# Designing a minibinder for a transposase IS200-like protein

The target is a bacterial transposase IS200-like domain-containing protein.

Target sequence: MSRSIPFEINETYHVYNRGIEKRVTFESEPDYIRMMLLLLVANSSHPVTIRNLLRNYQGRTLVQLAKIFKEEVPEDKIVDVLAYCLMPNHIHLVLSQRVEGGISKYLQKVLTAYTMYFNKKYERTGVLFQGTTKSQHIDDESQYLHIFDYVHKNPISLIQSDWKEKGVRDKKKVLTFLEEYQYGSYRDFTNEKSVTRSILALNEIENLDNIKLRL

Starting binder: ETYQELFNKVYPKFAEENPDYFSSPELIRDFLEFVEYAYDLTGPGPDNDTEEEIEEMFKTAFEMFKDFYQ

Predicted complex (target, then binder):
């Protein structure tokens, strides 16, 4: 049975999931890295087993995993990942659908696999993310440019919690922080050598040169 | 025990306990595909899985599955 308003092929959606009961969903760097690996490898119409892969790379930083991010890119992608941001207690994705049912399948694979990883690691049971995945259809150019800016600026709250109400106090510090934030796609946009760039379908982003942060 | 052996132990009881969702061939197929993806990506472990771990995987996957088929 489908969602009440199904995702359309070649349409773009902002997807957002938050941890239940104000729960932090990424408690350490390996948790973020696990989600980023899932964002890469779950983007396939075929099963992919990363369990053996992880045995050889447990405890490694993103730089140490560069070979995986380079070599494990699926050929039969079901979505285009246009942007992402992993915050301590929620995630944002900007996705375009490549195949019928692709976004739903991708989210099912990513969120369930991560939840099982988290539960086993932290000895808990049950769901980790709030039940209904929230989504917004992005159907005009103004919304399109806005959503990249919105997603990429999310981490500002980690260094200035009131930035949305009071504006950014130190634009240079914020820009440097965002360019170095490893768990969001802004770094992939601004650094051609970013290890996680392979998660993104950069060639599918309309007017990429016009996508800029507005601080 | 192999994943398939554990699956064969866990799935029938789980399905019997949730008849509203396991009476439709389409939903059964979609759920089993969903569980297989979850196991392939990050399941409990290839050779050290327990019946309890597979059962917990089914419960978690089912709760999330319902979120996408509402």
């Amino acid at each position: 049975m489908s969602r009440s308003i199904p995702f359309e092929i070649n349409e773009t959606y902002h997807v957002y999931n938050r941890g239940i009961e104000k729960r932090v969903t990424f408690e350490s760097e390996p948790d973020y890295i696990r989600m980023m690996l899932l964002l890469l490898v779950a983007n396939s119409s075929h099963p992919v087993t990363i369990r053996n892969l992880l045995r050889n790379y447990q405890g490694r930083t993103l730089v140490q995993l560069a070979k995986i991010f380079k070599e494990e890119v699926p050929e039969d992608k079901i979505v285009d990942v246009l942007a992402y941001c992993l915050m301590p207690n929620h995630i944002h994705l900007v996705l375009s659908q490549r195949v019928e049912g692709g976004i739903s399948k991708y989210l099912q694979k990513v969120l369930t696999a991560y939840t099982m990883y988290f539960n086993k690691k932290y000895e808990r049971t049950g769901v980790l993310f709030q039940g209904t995945t929230k989504s917004q259809h992005i159907d005009d150019e103004s919304q399109y440019l806005h959503i990249f800016d919105y997603v990429h600026k999310n981490p500002i709250s980690l260094i200035q919690s009131d930035w949305k109400e009071k504006g950014v106090r130190d634009k240079k510090k914020v820009l440097t922080f965002l360019e170095e934030y490893q768990y969001g796609s802004y770094r992939d946009f601004t650094n051609e050598k970013s290890v996680t760039r392979s998660i993104l379908a950069l060639n599918e982003i309309e007017n990429l040169d016009n996508i800029k942060l507005r601080l | 025990e192999t994943y398939q052996e554990l699956f064969n132990k866990v799935y029938p009881k789980f399905a019997e306990e949730n008849p509203d969702y396991f009476s439709s061939p389409e939903l059964i197929r979609d759920f089993l595909e969903f569980v297989e993806y979850a196991y392939d990506l990050t399941g409990p472990g290839p050779d050290n899985d327990t019946e309890e771990e597979i059962e917990e995987m089914f419960k978690t996957a089912f709760e999330m599955f319902k979120d996408f088929y509402q």

All structures and changes in binding described here are computed, and none is measured.

## Helix 2 and the face it shares with helix 3

Trial 1 swaps the binder's Tyr37 to Glu and Asn48 to Asp. Tyr37 hydrogen-bonds to the backbone of target Ser45 and rests against Pro47, Lys105 and Lys109, while Asn48 has no lasting contact. Computationally, the binder carrying both swaps binds more favorably than the starting design, and it becomes the parent sequence, the one on which new trials build. Glu37 forms a salt bridge with target Lys109, and Asp48 grazes target Arg55 and Lys120, although polar links to Lys105 and Arg51 are lost elsewhere. Added negative charge probably suits this basic surface.

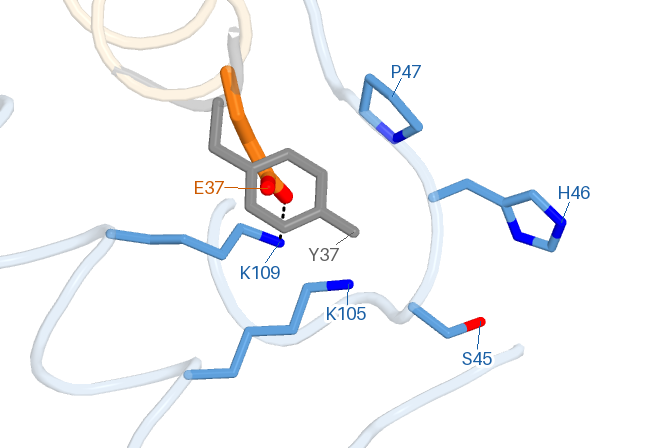
Binder Tyr37 to Glu near target Pro47, Lys105 and Lys109, with the old side chain gray, the new one orange and target residues blue. Only one of the repeated predictions is pictured each time, with dashes for its possible hydrogen bonds; the text counts only contacts that most of the models share.

Trial 2 changes binder Ala61 to Phe and Phe68 to Leu. Ala61 only brushes target Thr112 and Met116, and Phe68 lies against target Leu107 and Gln108. The model expects binding to fall. No reliable pose emerges, so crowding by the new ring at 61 is only a guess.

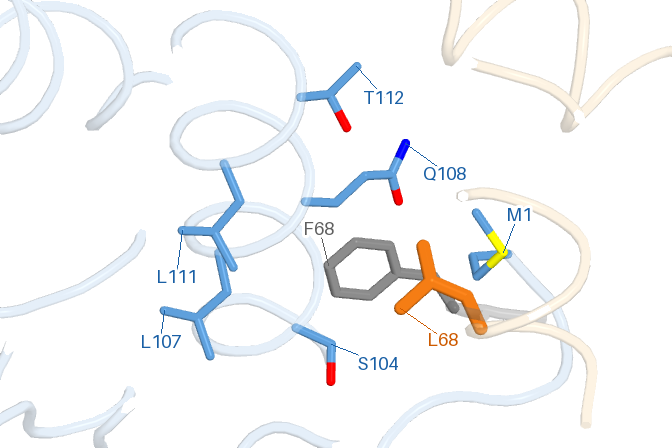
Binder Phe68 to Leu, with target Leu107, Gln108 and Leu111.

Trial 3 combines binder Phe34 to Asn, Glu37 to Trp and Thr60 to Phe. On the target, Phe34 covers Gln108 and Thr112, Glu37 pairs with Lys109, and Thr60 meets Thr115. Taken together, the swaps appear to strongly disfavor binding in the prediction. The binder cannot be placed with confidence. Losing both a ring and a salt bridge may be costly, but no single swap can be blamed.

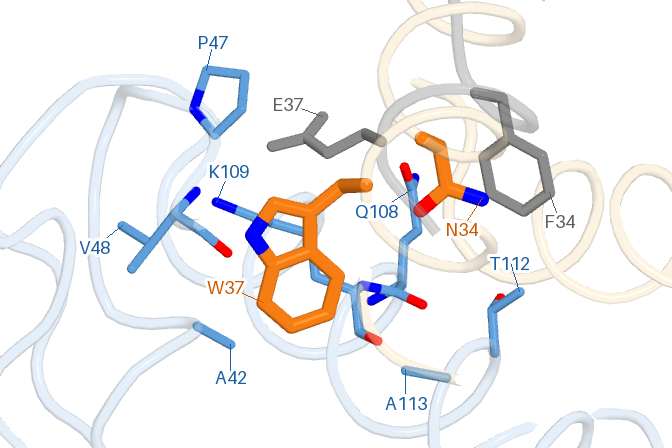
Binder Glu37 to Trp and Phe34 to Asn, with target Gln108, Lys109 and Thr112.

Trial 4 takes binder Glu37, the partner of target Lys109, to Asp, and Leu41 to Trp. Leu41 nestles among target Ala42, Val48, Lys109 and Ala113. Given these swaps, the binder is predicted to bind about as well as before, so the parent sequence stays. The pose shifts, however. Asp37 touches Lys109 without a salt bridge, Trp41 has no steady partner, and binder Asp40 and Asp49 engage target Arg51. The ring may be too large for the leucine's niche, with the new contacts compensating.

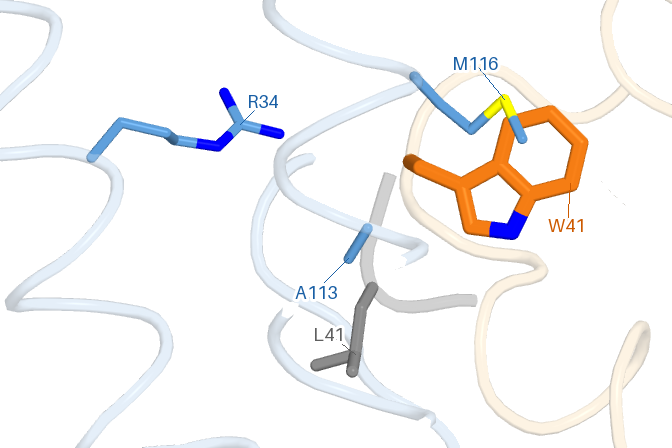
Binder Leu41 to Trp, with the old binder laid onto the new pose and target Arg34, Ala113 and Met116 drawn.

Trial 5 swaps binder Tyr39, which just reaches target Met116, to Glu. The swap is predicted to be neutral for binding and is not kept. Glu39 leans on Met116 and hydrogen-bonds through its backbone to target Arg51, while binder Glu53 loses its salt bridge to target Lys120. Gains and losses seem to cancel.

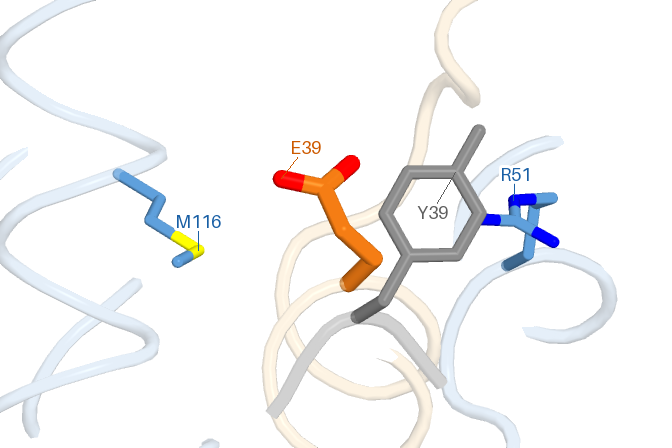
Binder Tyr39 to Glu, with target Arg51 and Met116.

Trial 6 changes binder Thr60, which sits against target Thr115, to Gly. In silico, the variant's affinity declines relative to the parent sequence, and its pose is uncertain. Glycine removes a side chain and can loosen a helix, either of which might matter in this background.

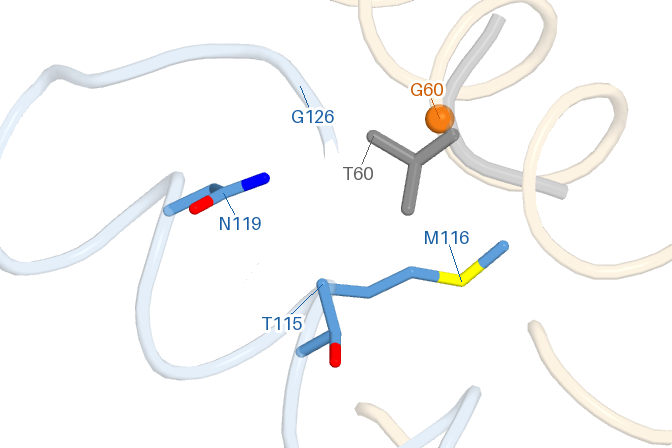
Binder Thr60 to Gly, with target Thr115, Met116, Asn119 and Gly126.

Trial 7 makes binder Leu41 to Trp, Asp48 to Gln and Met64 to Gln. Leu41 fills its niche by target Val48 and Ala113, Asp48 skims target Arg55 and Lys120, and Met64 lies on target Leu111 and Thr112. Computationally, this binder fares far worse than the parent sequence, with no trustworthy pose. Since Trp41 is tolerated in trial 4, the lost charge or the polar replacement for methionine may contribute.

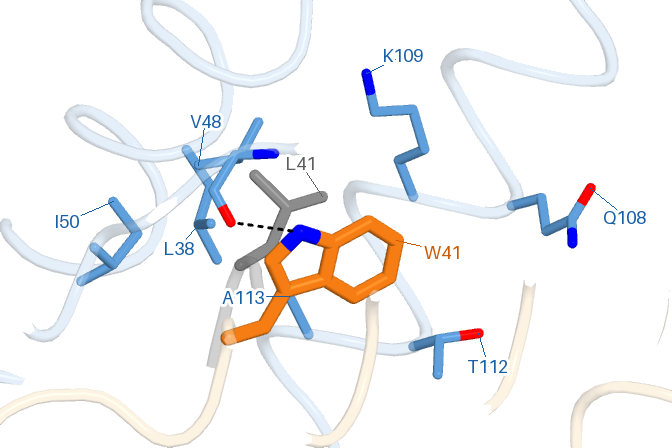
Binder Leu41 to Trp, with target Leu38, Val48, Ile50 and Ala113.

## The ends of helices 2 and 3

Trial 8 swaps binder Asp40 to Leu, Thr60 to Gly and Tyr69 to Lys. Asp40 touches target Thr49 and shares a backbone hydrogen bond with Ile50, Thr60 meets target Thr115, and Tyr69 grazes target Gln108. The model expects binding to hold, and the parent sequence stays. Leu40 keeps the backbone bond, Lys69 still grazes Gln108, and Gly60 makes no stable contact. Binder Phe68 gains target Ser104 and Thr133, which may offset the glycine's cost in trial 6.

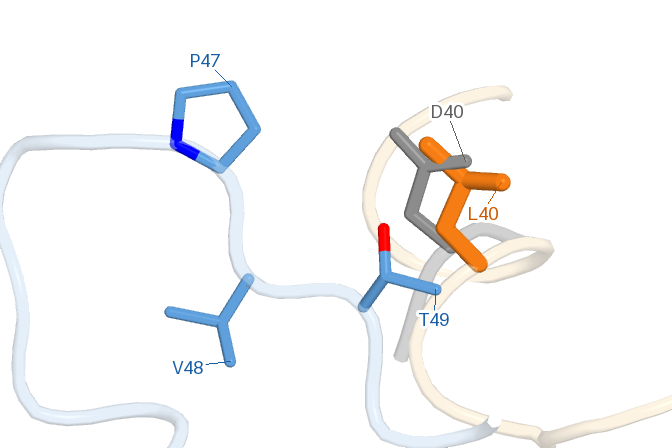
Binder Asp40 to Leu, with target Pro47, Val48 and Thr49.

Trial 9 changes binder Asp40, beside target Thr49 and Ile50, to Asn, and binder Phe68, against target Leu107 and Gln108, to Gln. As a pair, the swaps appear binding-neutral in the model and are not kept. Asn40 preserves the backbone bond to Ile50, which needs no particular side chain. Gln68 hydrogen-bonds to Gln108, perhaps making up for the lost ring.

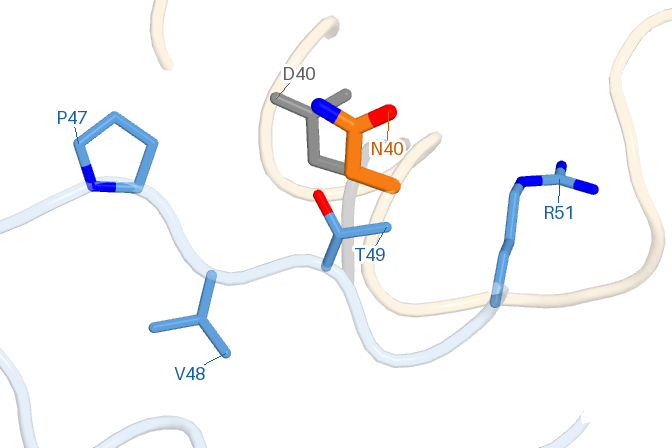
Binder Asp40 to Asn, with target Val48, Thr49 and Arg51.

## The middle of helix 2 and its neighbors

Trial 10 swaps binder Glu37, salt-bridged to target Lys109, to Lys. With this swap, the binder is predicted to bind worse. No dependable pose is found, but a positive charge facing target Lys105 and Lys109 would plausibly be repelled. That fits the acceptance of both Glu and Asp here.

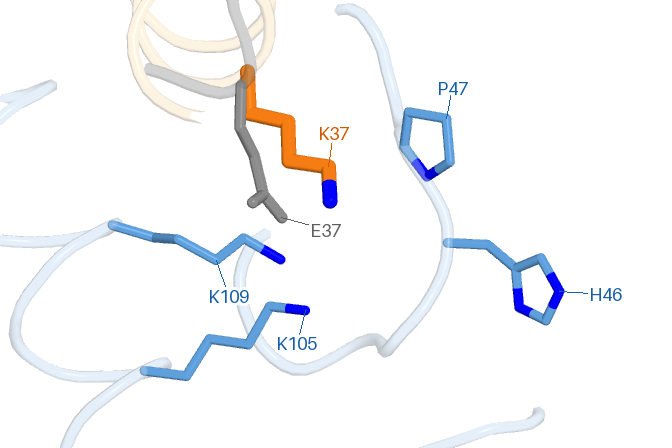
Binder Glu37 to Lys, with target Lys105 and Lys109.

Trial 11 swaps binder Phe34, whose ring covers target Gln108 and Thr112, to Tyr. The swap is predicted to be favorable for binding and joins the parent sequence. Tyr34 keeps both contacts and adds a hydrogen bond to Thr112. A hydroxyl on the ring probably suits these polar neighbors.

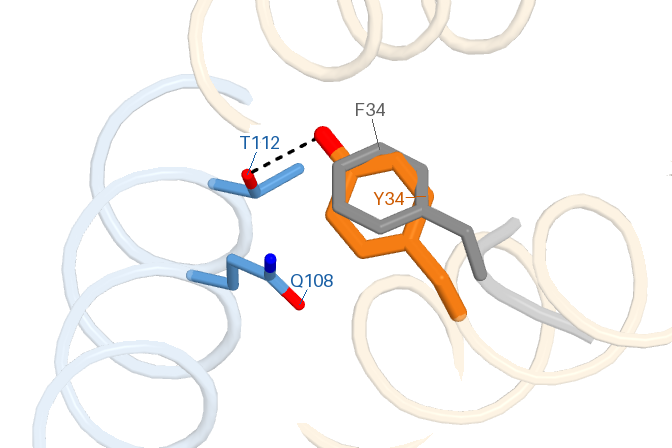
Binder Phe34 to Tyr, with target Gln108 and Thr112.

Trial 12 combines binder Leu41 to Tyr, Ala61 to Tyr and Phe68 to Asn. On the target, Leu41 sits among Leu38, Ala42, Val48, Lys109 and Ala113, Ala61 brushes Thr112 and Met116, and Phe68 contacts Arg3 and Gln108. In silico, affinity drops far below that of the parent sequence. Without a credible pose the cause is unclear, though new rings at 41 and 61 could crowd the interface.

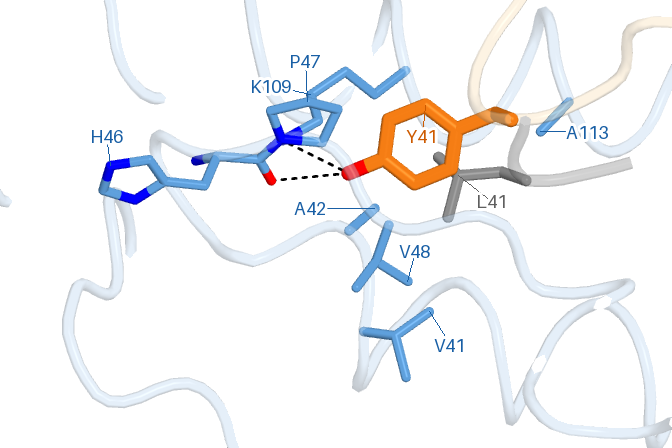
Binder Leu41 to Tyr, with target Ala42, Val48, Lys109 and Ala113.

## The loop and its flanking helices

Trial 13 makes binder Asp40 to Gln, Thr42 to Ser and Pro44 to Leu. Asp40 touches target Thr49 and forms a salt bridge with Arg51. Thr42 hydrogen-bonds with target Arg34 and Ala113 and rests on Met116 and Tyr117, while Pro44 only skims target Arg51 and Lys120. Computationally, this binder compares favorably with the parent sequence and replaces it. Gln40 makes the backbone bond to target Ile50, Ser42 keeps its backbone bond to Arg34, and binder Asp48 takes over the Arg51 salt bridge. Leu44 settles against Met116 and Lys120, a plausible source of the gain, though no trial isolates it.

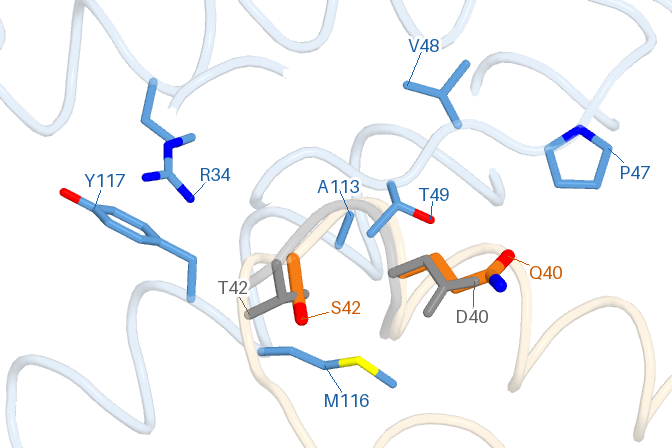
Binder Thr42 to Ser and Asp40 to Gln, with target Arg34, Thr49, Ala113 and Met116.

Trial 14 changes binder Tyr34 to Ser, Ala38 to Gly and Asp67 to Gln. On the target, Tyr34 covers Gln108 and bonds to Thr112, Ala38 meets Thr112 and Met116, and Asp67 touches Gly131. The model expects binding to rise, and all three swaps enter the parent sequence. Ser34 and Gly38 make only faint contact, but Gln67 hydrogen-bonds to the Gly131 backbone, and helix 3 gains contacts with target Thr115, Gly126 and Val127. Better seating of that helix may outweigh the lost ring.

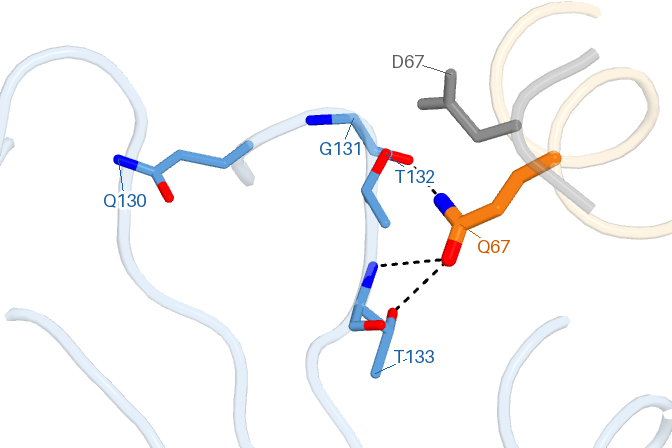
Binder Asp67 to Gln, with target Gln130, Gly131 and Thr132.

Trial 15 swaps binder Tyr11 to Phe and Ser34 to Tyr. Tyr11 has no steady contact with the target, and Ser34 just reaches target Gln108 and Thr112. Together, the swaps appear to favor binding in the prediction, and both are carried forward. Phe11 stays clear of the target, while Tyr34 restores the packing and the hydrogen bond to Thr112. Given trial 11, the tyrosine is the likelier contributor, although an indirect effect of Phe11 remains possible.

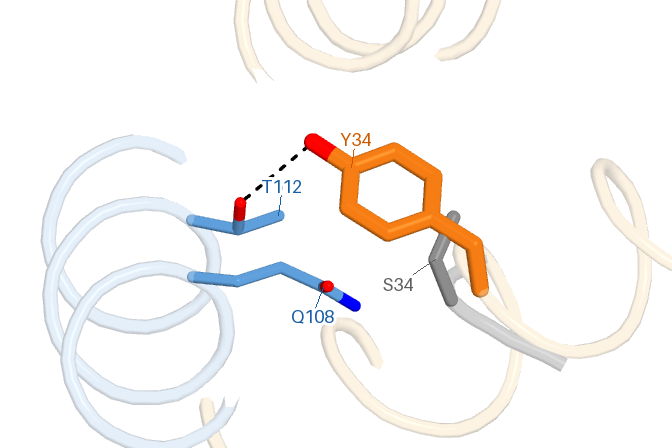
Binder Ser34 to Tyr, with target Gln108 and Thr112.

Trial 16 combines binder Tyr39 to Asp, Leu41 to Asn and Glu56 to Leu. On the target, Tyr39 brushes Met116, Leu41 lies among Leu38, Ala42, Val48 and Lys109, and Glu56 touches Thr125. Given these swaps, the binder is predicted to bind far worse, so the parent sequence stays. Asp39 loses touch with the target, Leu56 still meets Thr125, and Asn41 makes only glancing contacts. A small polar amide probably serves this largely hydrophobic niche poorly, though the other swaps may share the cost.

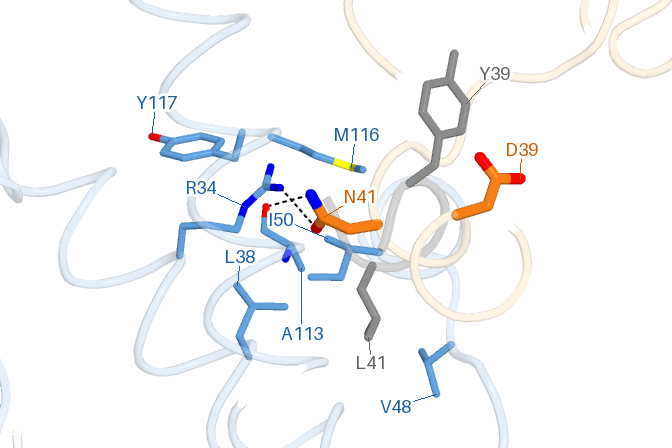
Binder Leu41 to Asn and Tyr39 to Asp, with target Leu38, Val48, Ile50 and Met116.

## The interface as a whole

The best design comes from trial 15. It has a confidently modelled interface and is predicted to bind far better than the start. It carries Phe11, Tyr34, Glu37, Gly38, Gln40, Ser42, Leu44, Asp48 and Gln67.

Final binder: ETYQELFNKVFPKFAEENPDYFSSPELIRDFLEYVEEGYQLSGLGPDDDTEEEIEEMFKTAFEMFKQFYQ

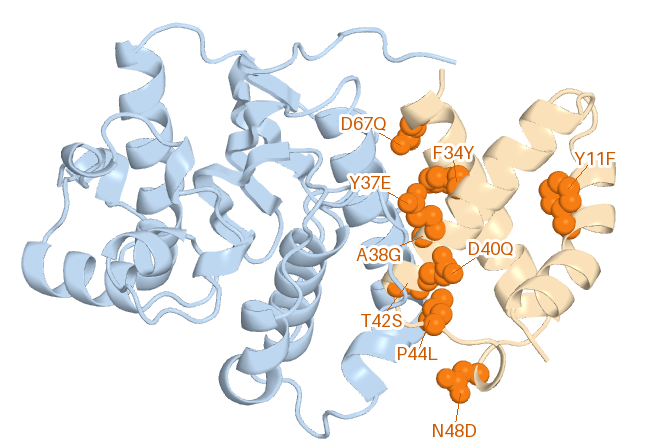
The final complex, with the target pale blue, the binder pale orange and side chains that differ from the start as orange spheres.

On binder helix 2, the predictions favor tyrosine at 34 against target Gln108 and Thr112, an acid at 37 facing target Lys105 and Lys109, and leucine at 41 in the niche by target Leu38, Ala42 and Val48. Position 40 accepts varied side chains, probably because it bonds through its backbone.

Around the loop, the favored design sets Leu44 against target Met116 and Lys120, and the acids Asp48, Asp49 and Glu53 toward target Arg51 and Lys120. On helix 3, Met57 and Met64 supply hydrophobic contact, while Thr60 and Gln67 reach the target loop from Gly126 to Gly131. Several of these residues are never tested alone.

The predictions argue against a positive charge at binder position 37 and, depending on the background, glycine at 60. More tentatively, since the evidence comes from combined swaps, they discourage aromatic rings at 61 and replacing Leu41 with a bulky or polar side chain.